The nanobody in this series covered a mostly helical surface on an archaeal UPF0033 domain-containing protein. One helix ran from a hydrophobic end to a cluster of charged side chains, while a second presented a tryptophan among small and polar neighbors. Every structure and binding verdict here came from computation, and none was measured.

Target sequence: MTFEDTPTETLDAKGLNCPMPVVEAKRAVDDLDDGDVLEVVATDPGSVNDVAGWADNTPGVELEAQDEDETGGDTSSSDEPTRTIYTHYVRKTE

Starting nanobody: EVQLVESGGGVVQPGGSLRLSCAASGFTDDNPYGYWYRQAAGIERELIAAILGRNYPLYVDSVKGRFTISRDNSENTMYLQMNSLRAEDTGLYYCARDDPYYSSPSPEEGYIWGQGTLVTVSS

Modelled complex:
Amino acid sequence: MTFEDTPTETLDAKGLNCPMPVVEAKRAVDDLDDGDVLEVVATDPGSVNDVAGWADNTPGVELEAQDEDETGGDTSSSDEPTRTIYTHYVRKTE
Amino acid sequence: EVQLVESGGGVVQPGGSLRLSCAASGFTDDNPYGYWYRQAAGIERELIAAILGRNYPLYVDSVKGRFTISRDNSENTMYLQMNSLRAEDTGLYYCARDDPYYSSPSPEEGYIWGQGTLVTVSS
Repeated sequence: MTFEDTPTETLDAKGLNCPMPVVEAKRAVDDLDDGDVLEVVATDPGSVNDVAGWADNTPGVELEAQDEDETGGDTSSSDEPTRTIYTHYVRKTE
Repeated sequence: EVQLVESGGGVVQPGGSLRLSCAASGFTDDNPYGYWYRQAAGIERELIAAILGRNYPLYVDSVKGRFTISRDNSENTMYLQMNSLRAEDTGLYYCARDDPYYSSPSPEEGYIWGQGTLVTVSS
């Protein structure tokens, strides 16, 4: 994880199925000022392609970074699932 | 006055196809975003497809590969092509667009909605 700028806002989209993380991200970006960064936190792996595709097709929205982190790595129980957290950093540029 | 009018709903057998239309009028912006929702009896309305950005289509998993959202800008009309219909697709289908004059932090509160068109999938 190499993107360390402080985001202006964080959208918690964990547990939402695609395309809802992007639909909510669009609404959140609409409320930002130019130059602001939205941090989108999701658990659906489909959000990776959806956010990138949305940004590529939307003037005024740029994808700055995407990160993947795993949770549950410090759990020793065989019944505890690991899950991946996908974090998207989106800048409003217009 | 802005309006959305859905059409194309009806009764179809499982495995059949329908094409829904959403005609828009009175919109003064060229916002490219559009959405299809459906509401089955006894449950909340759910998003099923969206066009984001400059025609970037997205779908919920339950309809991927069966439904296609599209838009004809020259006719100011959005479509939902529904193939391989199943009984679980039965419901009232709504189209929605962003309200050009009202913004809301909640997505659905910031939309203009059509009245809905009924799709019934039964043998």

Residues are numbered sequentially along each chain, without an antibody scheme, and belong to the binder unless marked as the target's.

At the start, framework L47 lay against target P19 and M20. CDR2 spread L52, R54, Y56 and L58 from that hydrophobic patch across the helix bearing target W54 and N57. Y33 in CDR1 reached both helices, and CDR3 faced the charged region around target K26 and R27. Each step made its swaps on the current lead, the best design up to that point.

## Step 1: Two CDR2 positions

Y56->E with L58->T was predicted to be severely damaging. Y56 had covered target G53, W54 and N57, and L58 had rested on target P19, V22 and D50. The variant could not be placed reliably, so its contacts are unknown. A carboxylate and a small polar side chain were probably poor replacements for so much nonpolar surface.

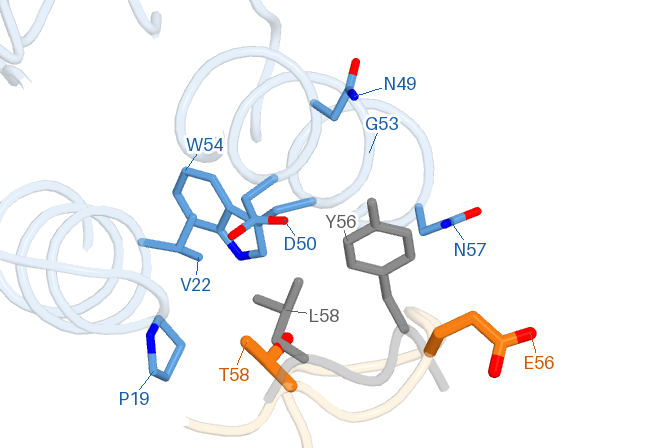
Y56->E and L58->T near target P19, V22, W54 and N57, with old side chains in gray, new ones in orange and target residues in blue. These views use one predicted model apiece and draw its polar contacts as dashes; the text follows the consensus of the predictions, so the two can differ.

## Step 2: Serine and asparagine

The calculation disfavored Y56->S with G110->N. Serine only grazed target G53, W54 and N57, apparently too short to fill in for the ring. In CDR3, N110 stayed as marginal to target R27 as glycine had been, and D98 lost its salt bridge to that arginine.

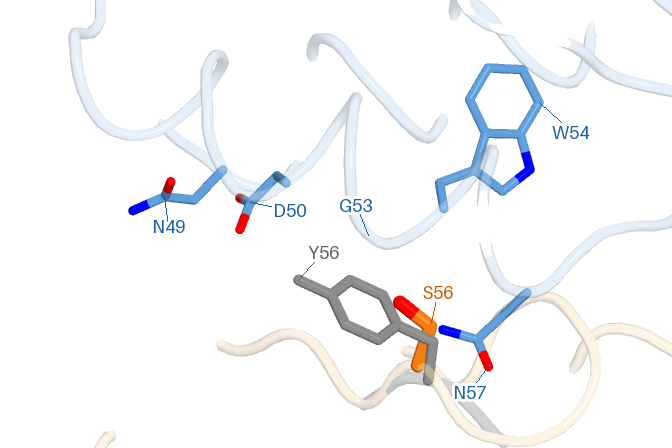
Y56->S beside target G53, W54 and N57.

## Step 3: Hydrophobic side chains in CDR3

S106->F and G110->I were predicted to be tolerated, with little net change. I110 settled against target R27, while F106 found no lasting partner. Meanwhile D98, S104 and P107 lost their interactions with target R27, so gains and losses may have canceled. The starting design remained the current lead.

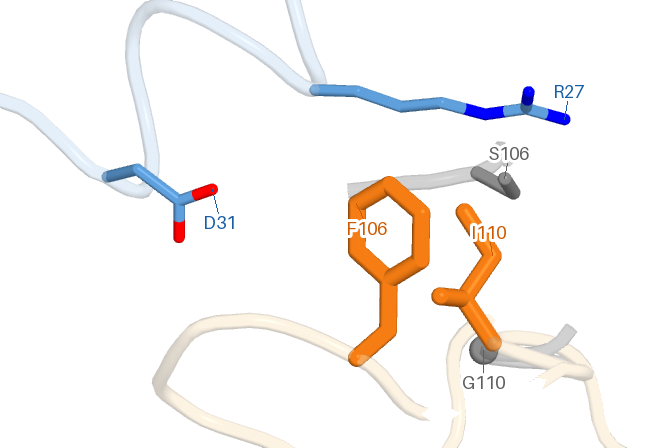
S106->F and G110->I with target R27 and D31.

## Step 4: Glutamine and histidine

Together, Y33->Q and G53->H were expected to reduce affinity. Q33 still leaned on target K26 but lacked the tyrosine's hydrogen bond to target W54. H53 pressed against target T58, yet its neighbors gave ground: L52 left target V22, and R54 lost its backbone hydrogen bond with target N57. The histidine may have nudged CDR2 aside.

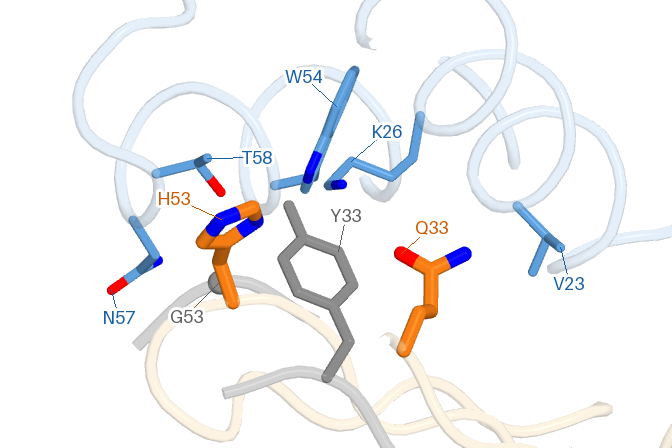
Binder swaps Y33->Q and G53->H near target K26, W54, N57 and T58.

## Step 5: Arginine and alanine in CDR3

P105->R with G110->A was predicted to be advantageous, and this variant became the current lead. Proline had only skimmed target R27 and D31. R105 formed salt bridges with target E9 and D31, lay against target A28 and made a backbone hydrogen bond to target R27. A long, positive side chain seemed well matched to this acidic edge.

A110 remained peripheral, but neighboring Y111 now leaned on target R27 and hydrogen-bonded to it, as D98 and S104 lost their bonds there. The contacts pointed toward R105, although the swaps were not tested separately.

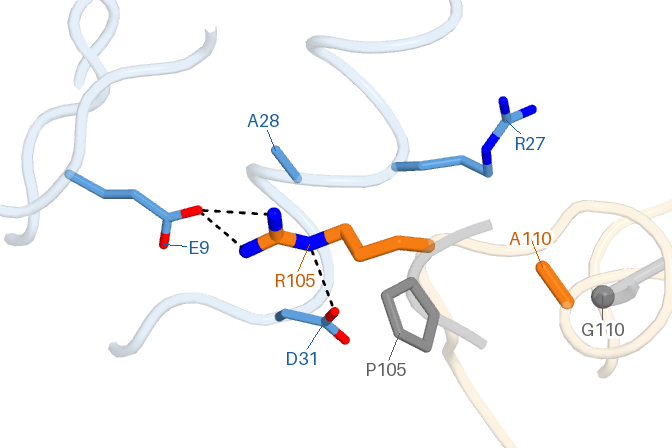
P105->R and G110->A with target E9, R27, A28 and D31.

## Step 6: Positions 59 and 107

With Y59->R and P107->Q, the nanobody was much less likely to bind, by the model. Position 59 in CDR2 stayed on the fringe of target C18 and P19. Q107 gave up the proline's contact with target R27, and the hydrogen bonds from S103 to target D31 and from R105 to target R27 disappeared. Proline's rigidity may have helped shape CDR3.

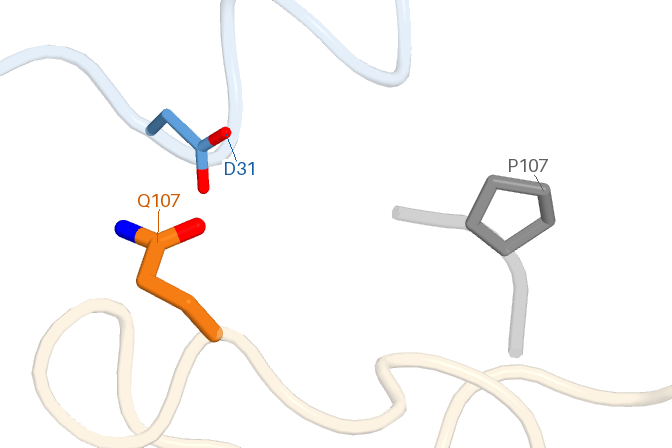
P107->Q near target D31, with the old binder laid onto the new pose.

## Step 7: The CDR1 tyrosines

Y33->V plus Y35->D was predicted to be harmful. Y33 had rested on target K26 and W54, hydrogen-bonding to the latter, while Y35 had brushed target K26. Neither replacement kept steady contact, plausibly for lack of reach. Framework Y37 gained a hydrogen bond to target R27, but R105 lost its salt bridge to target E9.

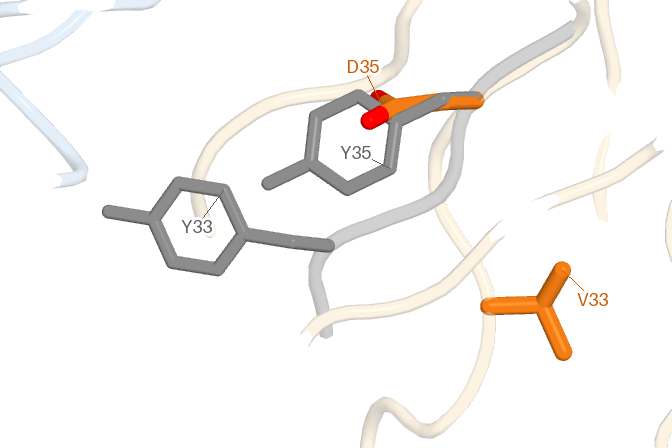
Y33->V and Y35->D, with the old binder laid onto the new pose and no target residue close enough to draw.

## Step 8: Asparagine and leucine

Y33->N and Y111->L were expected to reduce affinity sharply. N33 retained only a faint contact with target K26 and none with target W54. L111, whose side chain cannot hydrogen-bond, scarcely met target R27. Each swap removed both a ring and a polar interaction, so either could have driven the result.

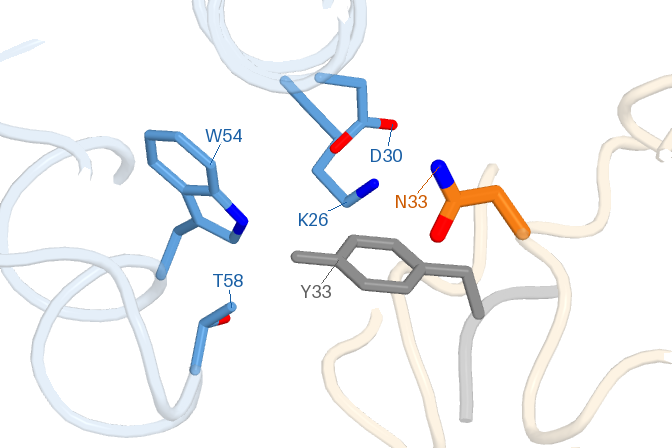
Y33->N with target K26, D30, W54 and T58.

## Step 9: Alanine and aspartate in CDR3

The pairing of R105->A with P107->D was disfavored by the calculation. Alanine could not reproduce the salt bridges to target E9 and D31, and D107 no longer met target R27. S103 also lost its hydrogen bond to target D31. Making the loop more negative may have suited the nearby acidic edge poorly.

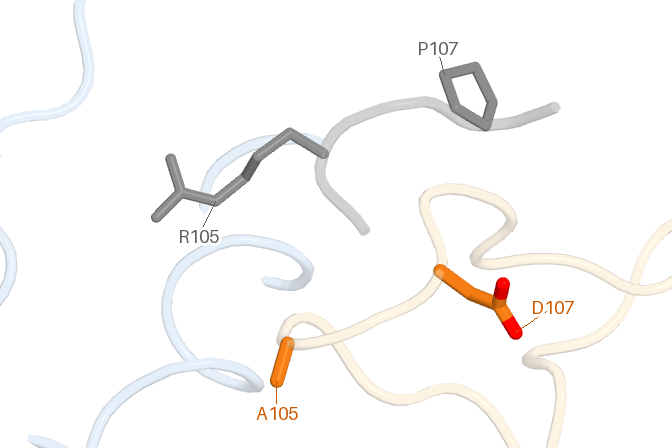
R105->A and P107->D, with the old binder overlaid on the new pose and no target residue within drawing range.

## Step 10: Positions 33 and 56

Combining Y33->Q with Y56->D was predicted to be damaging. Q33 again kept target K26 and lost target W54. D56 stayed against target W54 and N57 and hydrogen-bonded to the tryptophan's backbone. However, the tyrosine in the current lead had also covered target D50 and G53 and bonded to the backbone of target N49, a span probably beyond aspartate.

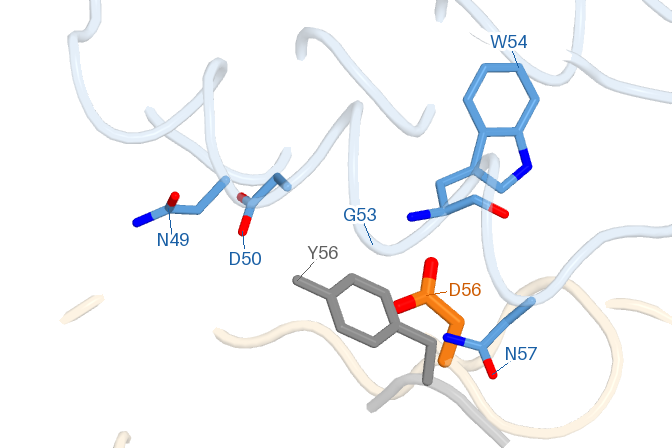
Y56->D beside target N49, D50, G53, W54 and N57.

## Step 11: Phenylalanine and leucine

The calculation strongly disfavored N55->F with Y111->L. N55 in CDR2 had been just within reach of target N57, and phenylalanine found nothing to settle on. L111 lost the tyrosine's hold on target R27. Both hydrophobic side chains were left without a target partner, which likely offered no return for the lost interactions.

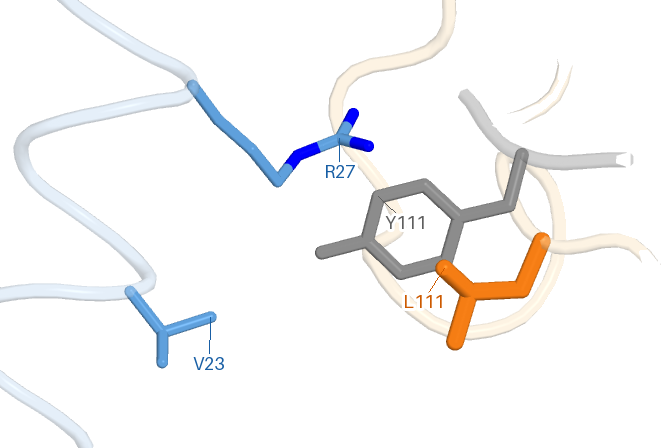
Y111->L near target V23 and R27.

## Step 12: Tyrosines for charged residues

R54->Y and D98->Y were predicted to be very harmful. R54 had lain against target P59 and bonded backbone to backbone with target N57. D98 had formed a salt bridge with target K26, despite sitting near the like charge of target D30. Removing that bridge was a plausible cost, but no dependable binding arrangement emerged to check the idea.

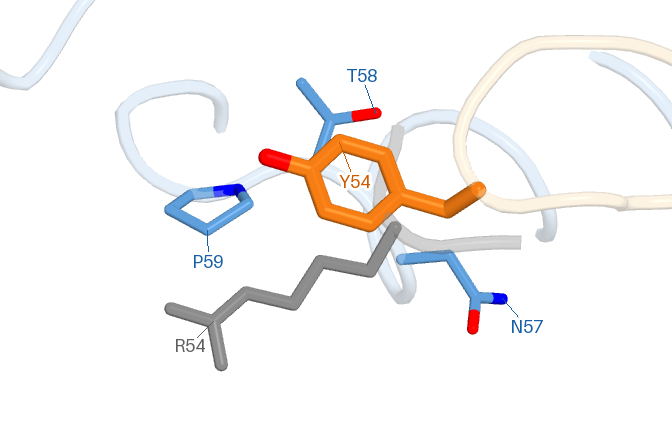
R54->Y with target N57, T58 and P59.

## Step 13: Two CDR3 tyrosines

By the model, Y101->D with Y111->Q made binding far less likely. Position 101 had no stable target contact before or after, so its own contacts explained nothing. Glutamine, though capable of hydrogen bonding, only grazed target R27. S103 lost its bond to target D31 and R105 its bridge to target E9, suggesting a wider disturbance of the loop.

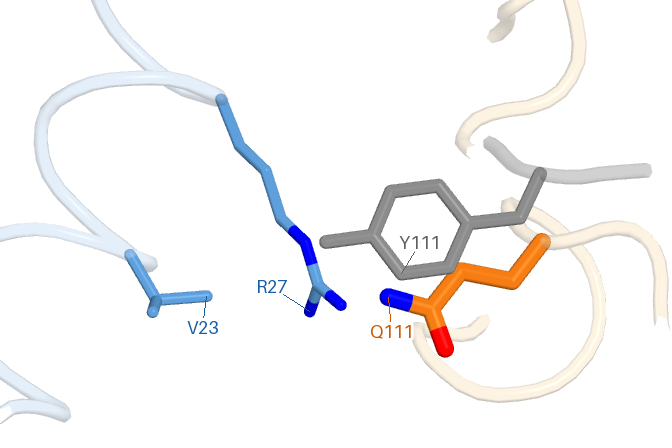
Y111->Q beside target V23 and R27.

## Step 14: Larger side chains in CDR3

S103->H together with Y111->W was expected to reduce affinity greatly. Histidine lost the serine's hydrogen bond to target D31. Tryptophan still lay against target R27, but without the tyrosine's hydrogen bond. Farther away, Y33 and Y56 shed some contacts. Extra bulk appeared to be no substitute for well-placed polar groups.

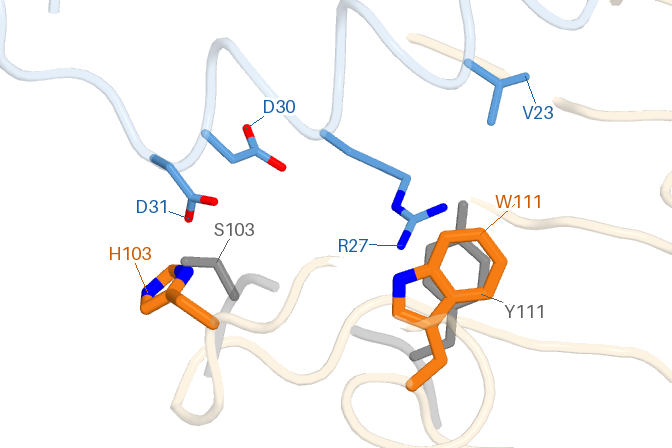
S103->H and Y111->W with target V23, R27, D30 and D31.

## Step 15: Isoleucine and serine in CDR1

Y33->I with Y35->S was predicted to be highly damaging. I33 nestled against target V23, K26 and R27 but abandoned target W54, and S35 made no lasting contact. The whole nanobody shifted, breaking the hydrogen bonds from R54 to target N57 and from Y56 to target N49. By touching both helices, Y33 may have helped set the binder's orientation.

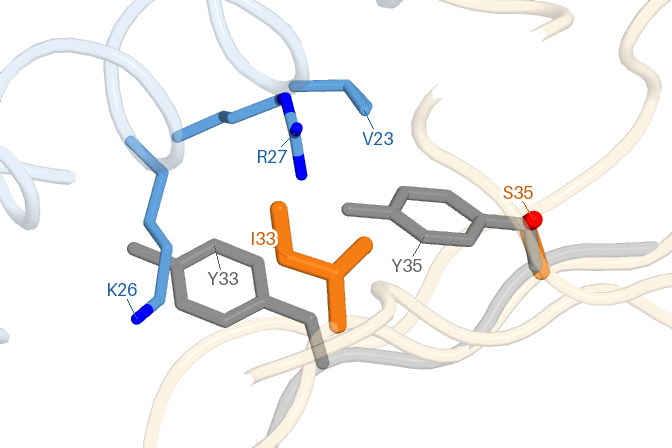
Y33->I and Y35->S near target V23, K26 and R27, with the old binder laid onto the new pose.

## Step 16: Glutamine and serine

Y33->Q and R54->S were heavily disfavored by the calculation. Q33 once more held only target K26. S54 hovered near target N57 and T58, without the backbone hydrogen bond or the contact with target P59. Arginine's long hydrocarbon stem probably provided packing that serine could not.

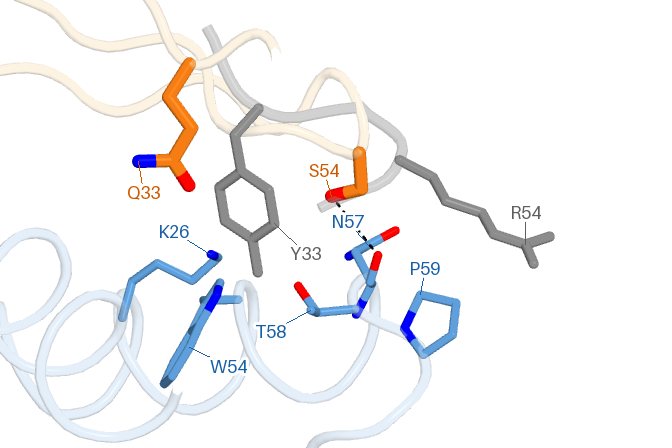
Y33->Q and R54->S with target K26, W54, N57, T58 and P59.

## Step 17: Alanine and leucine

G53->A with E108->L was expected to enhance affinity, and both swaps were carried into the current lead. Their own contacts did not explain why: A53 only brushed target N57 and T58, and position 108 in CDR3 had no steady partner in either form.

The changes lay around them. Y35 settled onto target V23, L58 took over target V22 from L52, and R54 traded its backbone hydrogen bond with target N57 for packing. Y56 lost its bond to target N49. A subtle reseating of the loops was one possible cause.

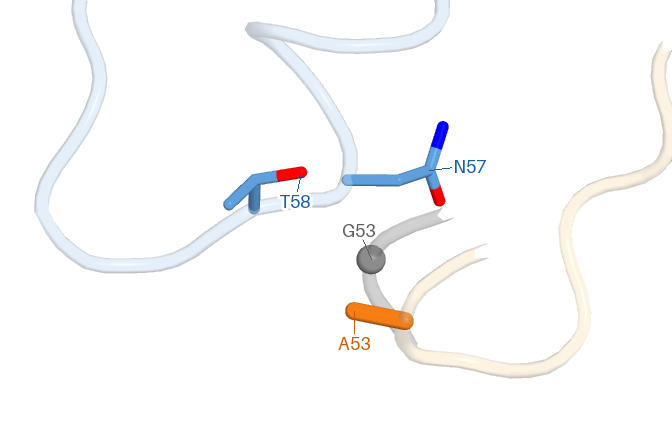
Binder swap G53->A beside target N57 and T58.

## Step 18: Methionine and aspartate

A variant carrying L52->M and P107->D was less likely to bind, by the model. Methionine kept the leucine's contact with target W54. P107 had by now moved onto target M20, whereas aspartate left it and only skimmed target R27. A charged group was presumably a poor partner for that hydrophobic spot, though M52 may have contributed too.

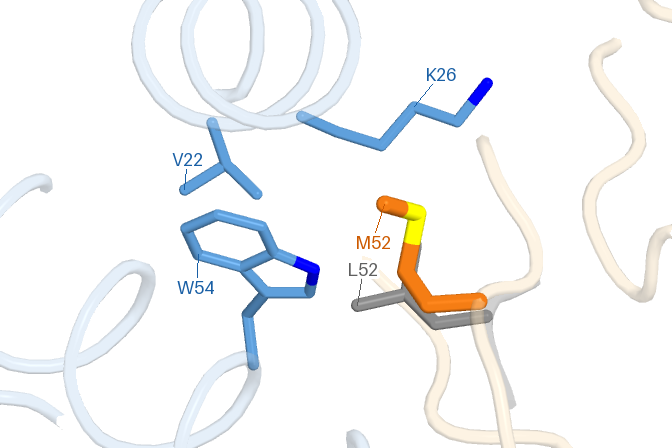
L52->M with target V22, K26 and W54.

## Step 19: Positions 110 and 111

The calculation favored A110->G with Y111->N, making this the current lead. The restored glycine stayed at the margin of target R27. Y111 had still leaned on that arginine but no longer hydrogen-bonded to it, and N111 supplied such a bond. Framework Y37 also gained contact with target M20. Asparagine's short amide may have offered a geometry that leucine, glutamine and tryptophan had not, although those came with different companion swaps on an earlier lead.

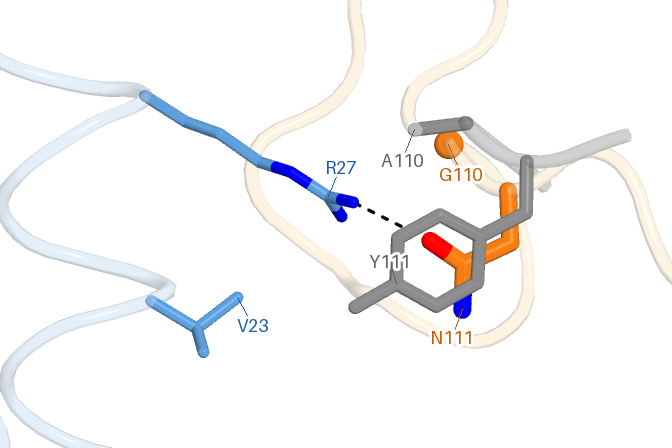
A110->G and Y111->N near target V23 and R27.

## The resulting design

The step 19 variant was the best overall, with a confidently modelled interface, and was predicted to be far more likely to bind than the start. It carried G53->A, P105->R, E108->L and Y111->N.

Final nanobody: EVQLVESGGGVVQPGGSLRLSCAASGFTDDNPYGYWYRQAAGIERELIAAILARNYPLYVDSVKGRFTISRDNSENTMYLQMNSLRAEDTGLYYCARDDPYYSSRSPLEGNIWGQGTLVTVSS

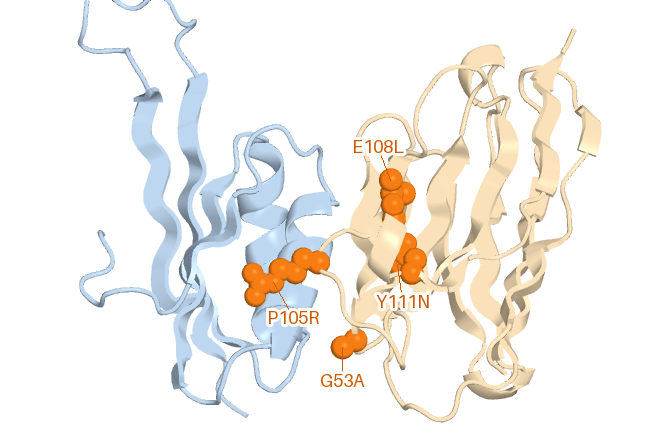
The final complex, with the target in pale blue, the binder in pale orange and side chains that differ from the start as orange spheres.

Because swaps came in pairs, preferences at single positions remain inferences. On the patch formed by target P19, M20, V22 and V23, the predictions favored nonpolar or aromatic cover, supplied by Y35, Y37, L47, L58 and P107. Along the second helix, they favored a hydrophobic L52 on target W54, a broad Y56 ring over target G53 and N57, and the long R54 reaching target P59, with a small residue at binder position 53. Tyrosine was preferred at 33, where it linked target K26 and W54.

On the charged region, the predictions favored complementary partners: acidic D98 for target K26 and R27, basic R105 for target E9 and D31, and a side chain at 111 positioned to hydrogen-bond with target R27. They disfavored designs that removed the ring at 33 or 56, replaced the proline at 107, dropped the charge at 98 or 105, or put leucine, glutamine or tryptophan at 111.